The target is a bacterial DNA-binding protein.

Target sequence: METLALTPKDVIERYPALTRSEGTLANWRNRKIGPRYFRIGRRVVYRPSDIENFLFHAPVMTSDSLED

Starting antibody Fv, numbered sequentially along each chain: VH: EVQLVQSGAEVKKPGSSVKVSCKASGGTFSNHRYNWVRQAPGQGLEWMGGILLLLGTINYAQKFQGRVTITADESTSTAYMELSSLRSEDTAVYFCARNEGFSFTASDIWGQGTMVTVSS VL: QSVLTQPPSASGTPGLRVTISCSGSSSNIGRGPVNWYQHLPGTAPKLLIHSNNKRASGVPDRFSGSKSGTSASLAISGLQSEDEADYYCAALELRSLANVFGGGTKLTVL

Here is the predicted structure of the unmutated complex.
Amino acid sequence: METLALTPKDVIERYPALTRSEGTLANWRNRKIGPRYFRIGRRVVYRPSDIENFLFHAPVMTSDSLED
Amino acid sequence: EVQLVQSGAEVKKPGSSVKVSCKASGGTFSNHRYNWVRQAPGQGLEWMGGILLLLGTINYAQKFQGRVTITADESTSTAYMELSSLRSEDTAVYFCARNEGFSFTASDIWGQGTMVTVSS
Amino acid sequence: QSVLTQPPSASGTPGLRVTISCSGSSSNIGRGPVNWYQHLPGTAPKLLIHSNNKRASGVPDRFSGSKSGTSASLAISGLQSEDEADYYCAALELRSLANVFGGGTKLTVL
Repeated sequence: METLALTPKDVIERYPALTRSEGTLANWRNRKIGPRYFRIGRRVVYRPSDIENFLFHAPVMTSDSLED
Repeated sequence: EVQLVQSGAEVKKPGSSVKVSCKASGGTFSNHRYNWVRQAPGQGLEWMGGILLLLGTINYAQKFQGRVTITADESTSTAYMELSSLRSEDTAVYFCARNEGFSFTASDIWGQGTMVTVSS
Repeated sequence: QSVLTQPPSASGTPGLRVTISCSGSSSNIGRGPVNWYQHLPGTAPKLLIHSNNKRASGVPDRFSGSKSGTSASLAISGLQSEDEADYYCAALELRSLANVFGGGTKLTVL
């Protein structure tokens, strides 16, 4: 599946070696670590490129919130 | 200034297990991925698995899945690799390696290696 | 065997240039960075190149790396006798997060 935006469920299906748990992704978001993500309304989305950049370059990070 | 010091050489019998330690000095231990890489005589480097405590992520090479267990103890800044059901082909030098930052890719600091010999 | 393919050996003449190739796939070299390691007998591996073409700290500028598609290359110019070593390419396999290595290239300096 080729998408520019992944739900947390899509992330664990596409990157299972990173985590198999949406709850783990949520925990990382709350701790402001892990891949960059965006909020579009009430939804959380990830871009594949941001996940892969996290894996390759991986600064200690606070994930950014999107503007409204 | 960061160093990785591994436990000493081991001689093991087939069917037993070995646990190799890798103690890190300096830096923040939990923020780095620690990898285990081995080299059997006459062979190339082979990645076995890695751990990044910050994320709670542990990964194993498929070849070793079910036989290898990688753990880490933040309080002692020590990573461990345990390989079970040893066979003669597991005779190798085992290296631990730390990645720059919490990156999953480049390993910039390596331990001195631990020789494990499996003989009947 | 090894996931990344390298020639098992290479040779070069002092002062000249040698290249070492590395072939992978779209799920490793094609998606992420390639790293290169030098391994001298009896020592630990040493990082030479990270991020495809960036030299690690202390690595002479006669070492260079490049990547195109699913292949990568290490070049050594001004070849010196101390460059005689084993050289490994490595990349991250994205699905498994494995650091996959090439089979290694033994470089002989004539």

Every structure and outcome here is a computed prediction, with no measurement behind it.

## Round 1

Arginine in place of VH Asn31, leucine in place of VL Ser96 and threonine in place of VL Leu97 gave a large predicted loss against the starting design. VL Leu97 had rested against target Ala17, Leu18 and Leu55, whereas the smaller, more polar threonine reached only Ala17. The other new side chains merely grazed the target, so lost hydrophobic contact is the likeliest explanation, though it was not tested alone.

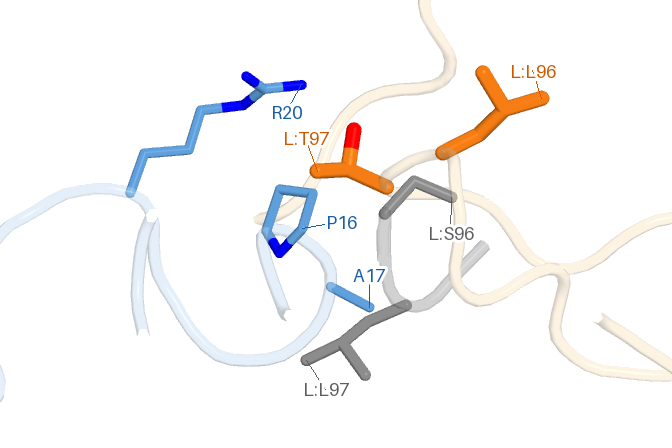
Threonine in place of VL Leu97 and leucine in place of VL Ser96 near target Pro16, Ala17 and Arg20, with the old binder overlaid on the new pose (old side chains gray, new orange, target blue). In every panel, a dashed line is a polar contact in that particular model; the description keeps to bonds found in a majority of the models.

## Round 2

Arginine in place of VH Gly101 brought a predicted gain, making this design the incumbent. Glycine had made no lasting contact, while arginine formed a backbone hydrogen bond to target His57. The pose shifted: VH Thr57 hydrogen-bonded to the backbone of target Leu18, VH Phe102 met target Ile33, and VH Phe104 met target Leu18. Replacing a flexible glycine may have settled CDR-H3 into a better-fitting shape.

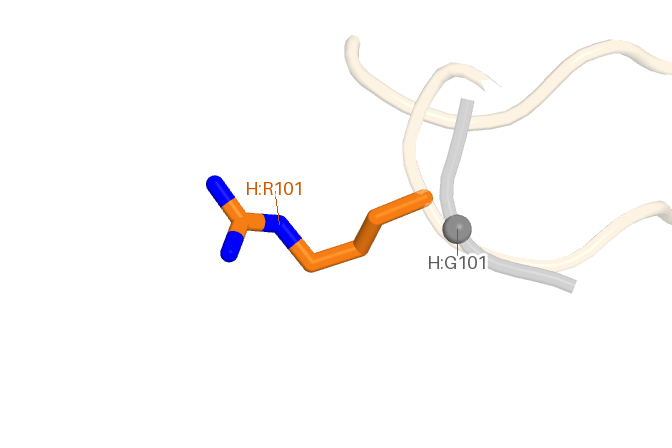
Arginine in place of VH Gly101, with the old binder overlaid on the new pose.

## Round 3

Methionine in place of VH Leu55, phenylalanine in place of VL Arg31 and tryptophan in place of VL Pro33 produced a steep predicted loss. Methionine gained a backbone hydrogen bond to target Trp28 but gave up Ile33. Both new aromatic rings lay against target Phe56, yet the salt bridge from VL Arg31 to target Glu52 was gone. The added bulk apparently could not compensate.

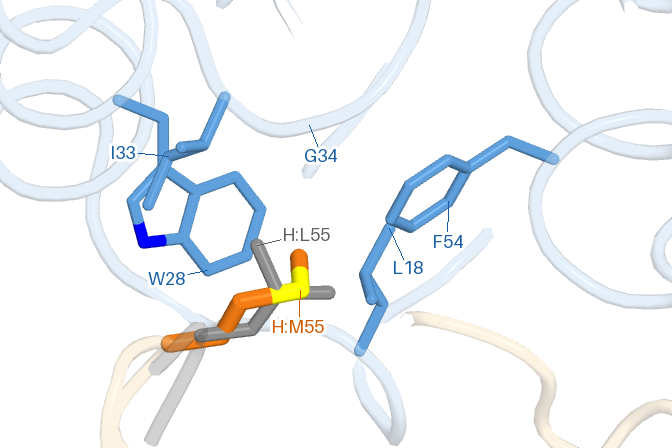
Methionine in place of VH Leu55 near target Trp28, Ile33 and Phe54.

## Round 4

With tryptophan in place of VH Phe104 and serine in place of VL Gly32, the predicted loss was large. Tryptophan still contacted target Leu18 and Leu55 but lacked phenylalanine's backbone-to-backbone hydrogen bond with Leu55. Serine settled against target Phe56. Both hydrogen bonds gained in round 2 also disappeared, which may have contributed.

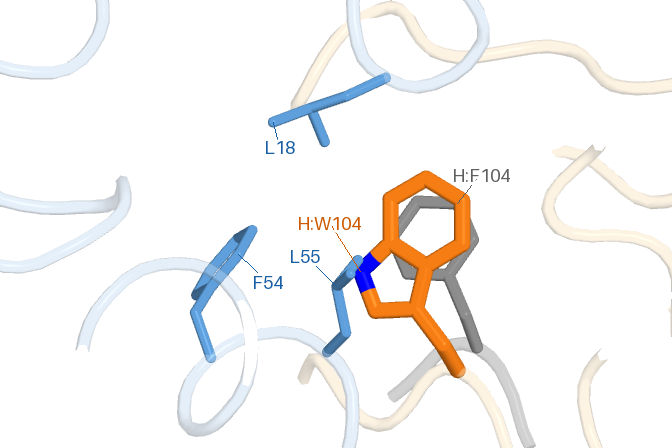
Tryptophan in place of VH Phe104 beside target Leu18, Phe54 and Leu55.

## Round 5

Arginine in place of VH Glu100, with glycine in place of both VL Arg31 and VL Pro33, led to a heavy predicted loss. The old residues had engaged target Pro59, Glu52 and Phe56, respectively, while their replacements only brushed the surface. Removing a salt bridge and nonpolar packing together probably left this region poorly supported.

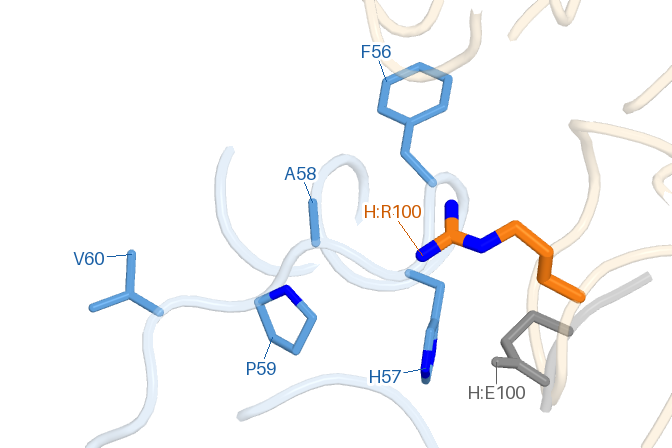
Arginine in place of VH Glu100 near target Phe56, His57 and Pro59.

## Round 6

Glutamate in place of VH Phe104 and methionine in place of VL Ser96 gave a large predicted loss. The variant could not be placed reliably on the target, so its contacts are unknown. A carboxylate would plausibly fare badly where phenylalanine had lain against the nonpolar target Leu18 and Leu55.

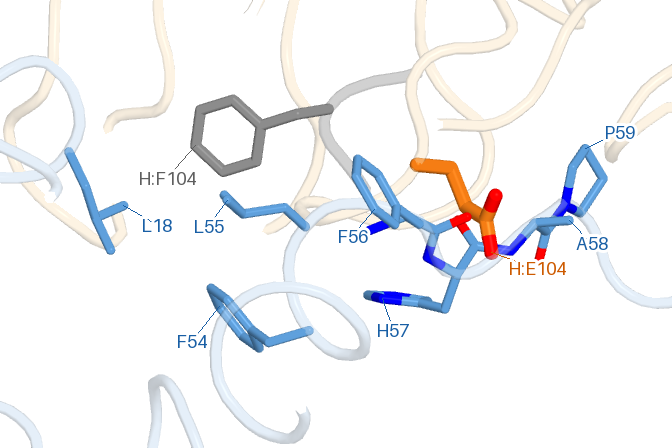
Glutamate in place of VH Phe104, overlaid on the earlier design's pose near target Leu18, Phe54 and Leu55.

## Round 7

Serine in place of VL Ile29 left the prediction essentially unchanged, and the incumbent stayed. Neither side chain made a persistent contact with the target.

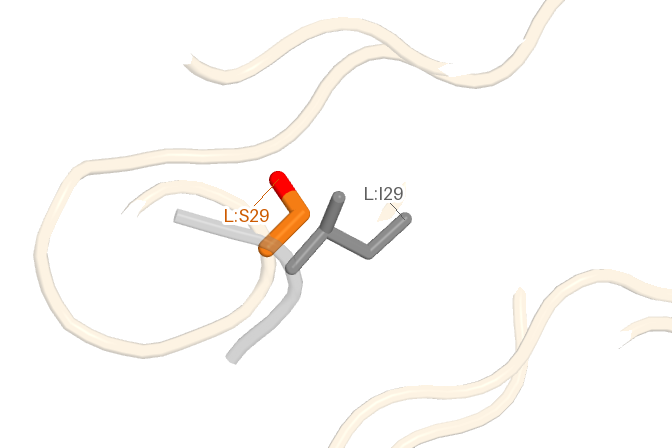
Serine in place of VL Ile29.

## Round 8

Serine in place of VH Glu100, lysine in place of VH Phe102 and isoleucine in place of VL Leu94 ended in a large predicted loss. The two VH positions lost their contacts with target Pro59, Ile33 and Phe54. Isoleucine kept target Phe56 but exchanged Tyr15 and Glu52 for Leu55. The pose moved and the hydrogen bonds from round 2 were lost, so the damage may have had several sources.

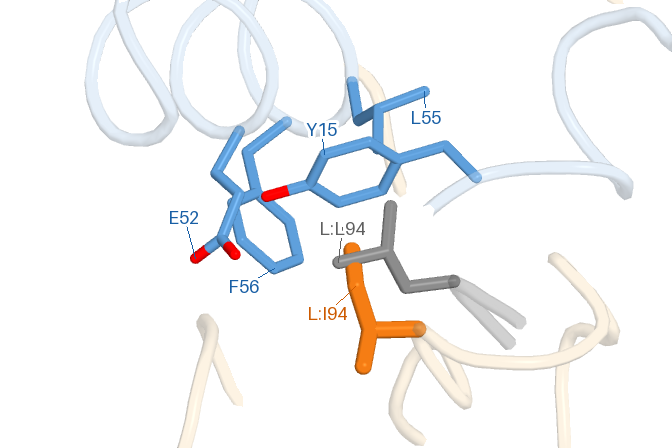
Isoleucine in place of VL Leu94 among target Tyr15, Glu52, Leu55 and Phe56.

## Round 9

Phenylalanine in place of VH Leu55, valine in place of VH Thr57 and tryptophan in place of VH Phe104 yielded a predicted gain, and all three were carried forward. Phenylalanine retained target Trp28, Ile33 and Phe54, adding Gly34 and a backbone hydrogen bond to Trp28. Valine, lacking a hydroxyl, traded the hydrogen bond to target Leu18 for contact with Trp28. Tryptophan added target Phe54 but lost the backbone bond with Leu55.

In the shifted pose, VH Arg101 lost its hydrogen bond and VH Phe102 left the target. Broader hydrophobic packing seems to have outweighed these costs. The same tryptophan had accompanied a loss in round 4, so its value may depend on context.

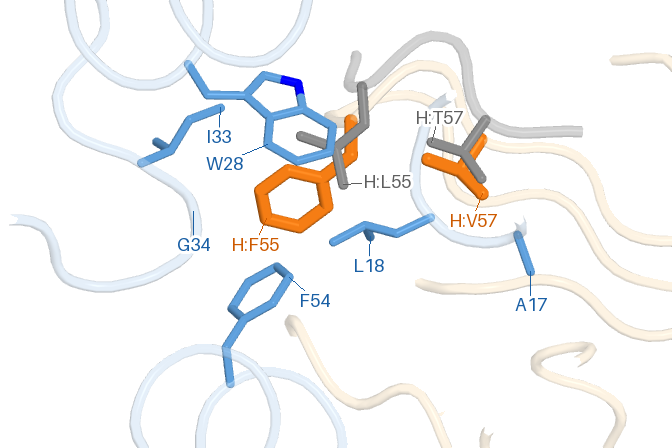
Phenylalanine in place of VH Leu55 and valine in place of VH Thr57 near target Leu18, Trp28, Ile33 and Phe54.

## Round 10

Lysine in place of VL Arg31 was neutral in the prediction and was not kept. It preserved both the salt bridge to target Glu52 and the contact with Phe56, suggesting that either long, positive side chain serves here.

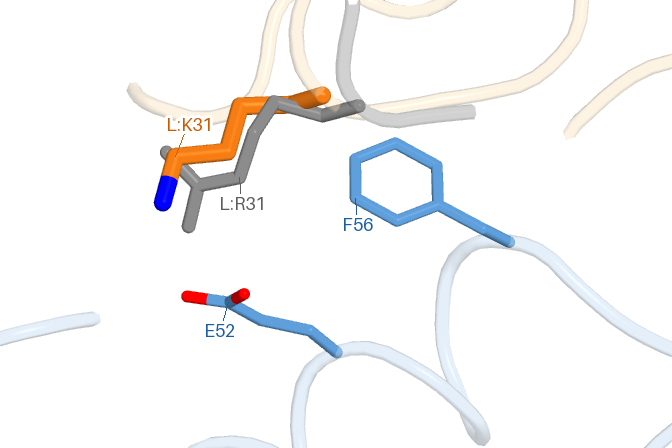
Lysine in place of VL Arg31 beside target Glu52 and Phe56.

## Round 11

Methionine in place of VH Phe102 and tyrosine in place of VL Arg95 made a predicted gain and entered the incumbent. The old residues had little or no contact, whereas methionine lay against target Pro59 and tyrosine against target Tyr15. VL Arg31 also gained packing against target Glu52. Either substitution, or both, could account for the result.

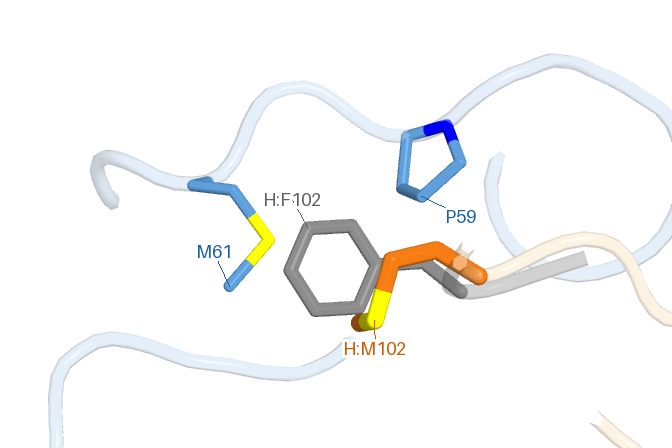
Methionine in place of VH Phe102 near target Pro59 and Met61.

## Round 12

Isoleucine in place of VH Val57 registered a predicted loss. Valine by now contacted only target Trp28, and isoleucine reached Leu18 as well. The contacts do not explain this outcome.

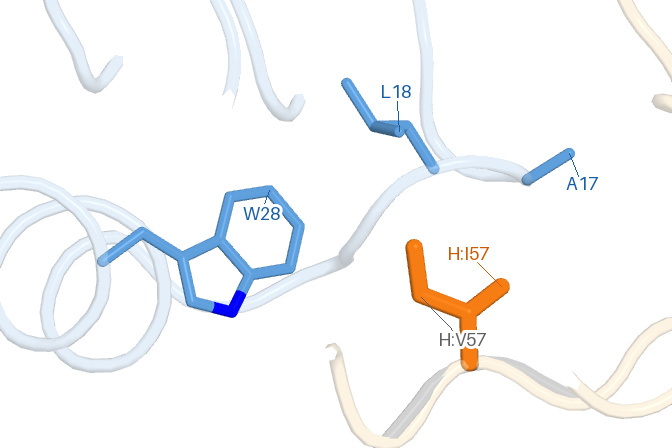
Isoleucine in place of VH Val57 near target Ala17, Leu18 and Trp28.

## Round 13

For arginine in place of VH Leu53 and serine in place of VL Gly32, a loss was predicted. VH position 53 had no lasting contact before or after. Serine pressed against target Phe56, which glycine had only grazed, but VL Arg31 lost its packing against target Glu52 and VL Leu92 lost target Leu55. One contact may have come at the expense of others.

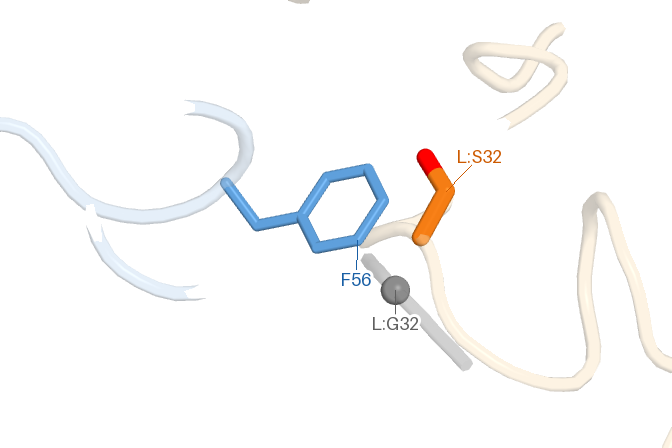
Serine in place of VL Gly32 beside target Phe56.

## Round 14

Tyrosine in place of VL Leu97 caused a large predicted loss. It kept target Ala17 and Leu55 but lost Leu18, as threonine had in round 1. The pose shifted, removing VL packing against target Tyr15, Glu52 and Leu55 at other positions. The site appears to suit leucine's size and nonpolar shape.

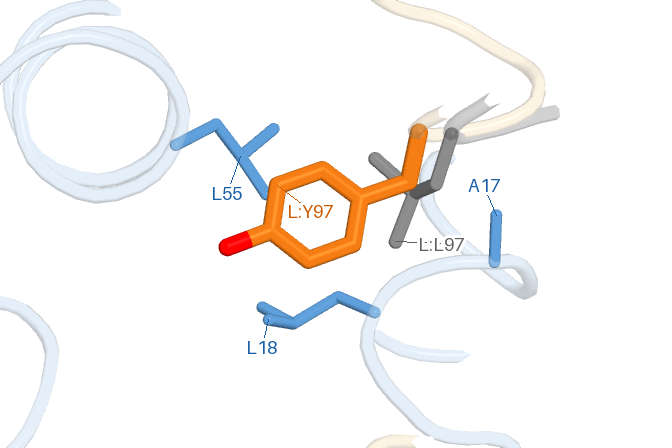
Tyrosine in place of VL Leu97 among target Ala17, Leu18 and Leu55.

## Round 15

Arginine in place of VH Thr105 resulted in a predicted loss. It kept target Phe56 and added His57, so the contacts alone give no reason. Placing a charge against this surface may have carried a desolvation cost.

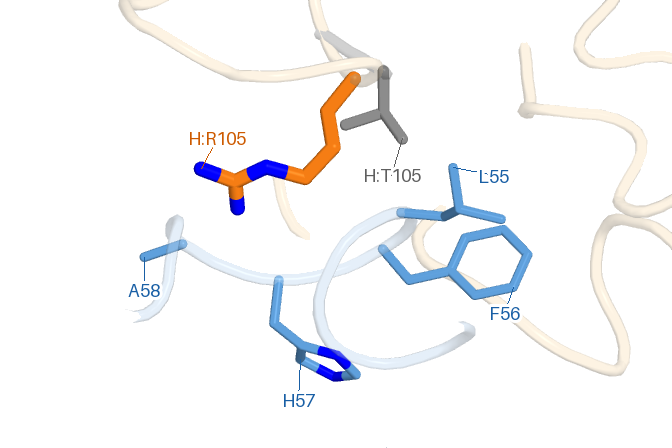
Arginine in place of VH Thr105 near target Phe56 and His57.

## Round 16

Glycine in place of VH Asp108 made no appreciable predicted difference, and the incumbent stood. Although this position belongs to CDR-H3, neither residue steadily engaged the target.

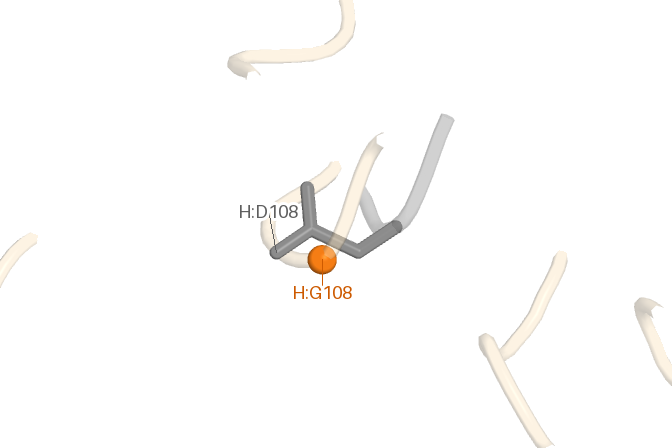
Glycine in place of VH Asp108.

## Round 17

Glycine in place of VH Ala106 and serine in place of VL Gly32 came out as a predicted loss. VH position 106 had no stable contact either way. Serine again met target Phe56, and the same VL contacts vanished as in round 13. The repetition casts suspicion on serine, although it was never tried alone.

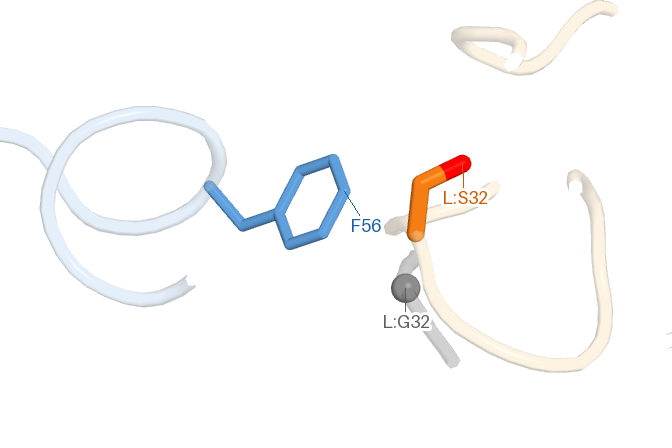
Serine in place of VL Gly32 next to target Phe56.

## Round 18

With tyrosine in place of VH Trp104, a large loss was predicted. Tyrosine retained target Phe54 and Leu55 but not Leu18, which both phenylalanine and tryptophan had reached. Ring size alone is therefore an unlikely explanation, and the hydroxyl may be poorly suited to this nonpolar patch.

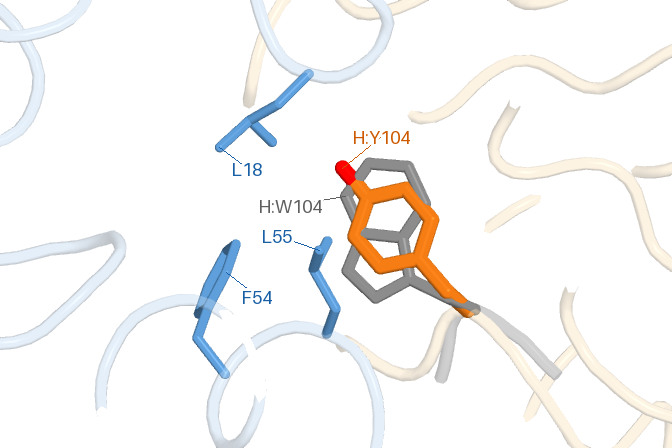
Tyrosine in place of VH Trp104 beside target Leu18, Phe54 and Leu55.

## What the target favors

The best design was the incumbent from round 11, a large predicted gain over the start. It carried VH Phe55, Val57, Arg101, Met102 and Trp104, together with VL Tyr95.

Final design: VH: EVQLVQSGAEVKKPGSSVKVSCKASGGTFSNHRYNWVRQAPGQGLEWMGGILLLFGVINYAQKFQGRVTITADESTSTAYMELSSLRSEDTAVYFCARNERMSWTASDIWGQGTMVTVSS VL: QSVLTQPPSASGTPGLRVTISCSGSSSNIGRGPVNWYQHLPGTAPKLLIHSNNKRASGVPDRFSGSKSGTSASLAISGLQSEDEADYYCAALELYSLANVFGGGTKLTVL

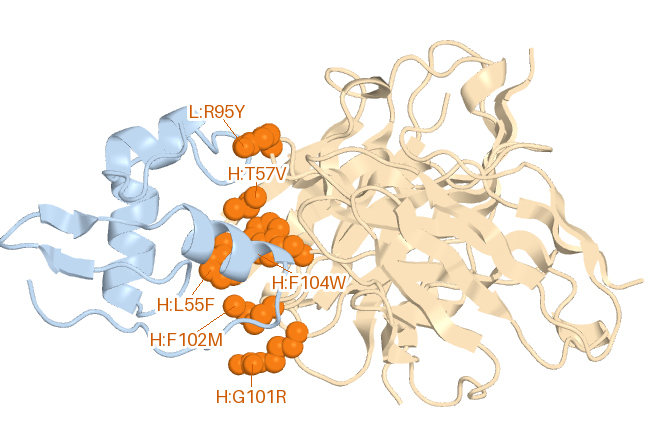
The whole final complex, with the target pale blue, the binder pale orange and side chains that differ from the start as orange spheres.

The predictions favored a mainly hydrophobic interface: an aromatic ring at VH position 55 against target Trp28, Ile33 and Phe54, with VH Trp104 and VL Leu97 covering target Leu18 and Leu55. VH Thr105 and VL Pro33, Leu92 and Leu94 surrounded target Phe56, while VH Met102 and VL Tyr95 extended the packing to target Pro59 and Tyr15. Arginine was preferred to glycine at VH position 101. Polar support came from arginine or lysine at VL position 31 opposite target Glu52, and from hydrogen bonds joining VH Leu54 and Asn59 to target Arg31 and Ala17.

The predictions disfavored charged or hydroxyl-bearing replacements at VH position 104 and VL position 97, larger side chains in place of VH Val57 or Thr105, and combinations that removed the salt bridge or put serine at VL position 32.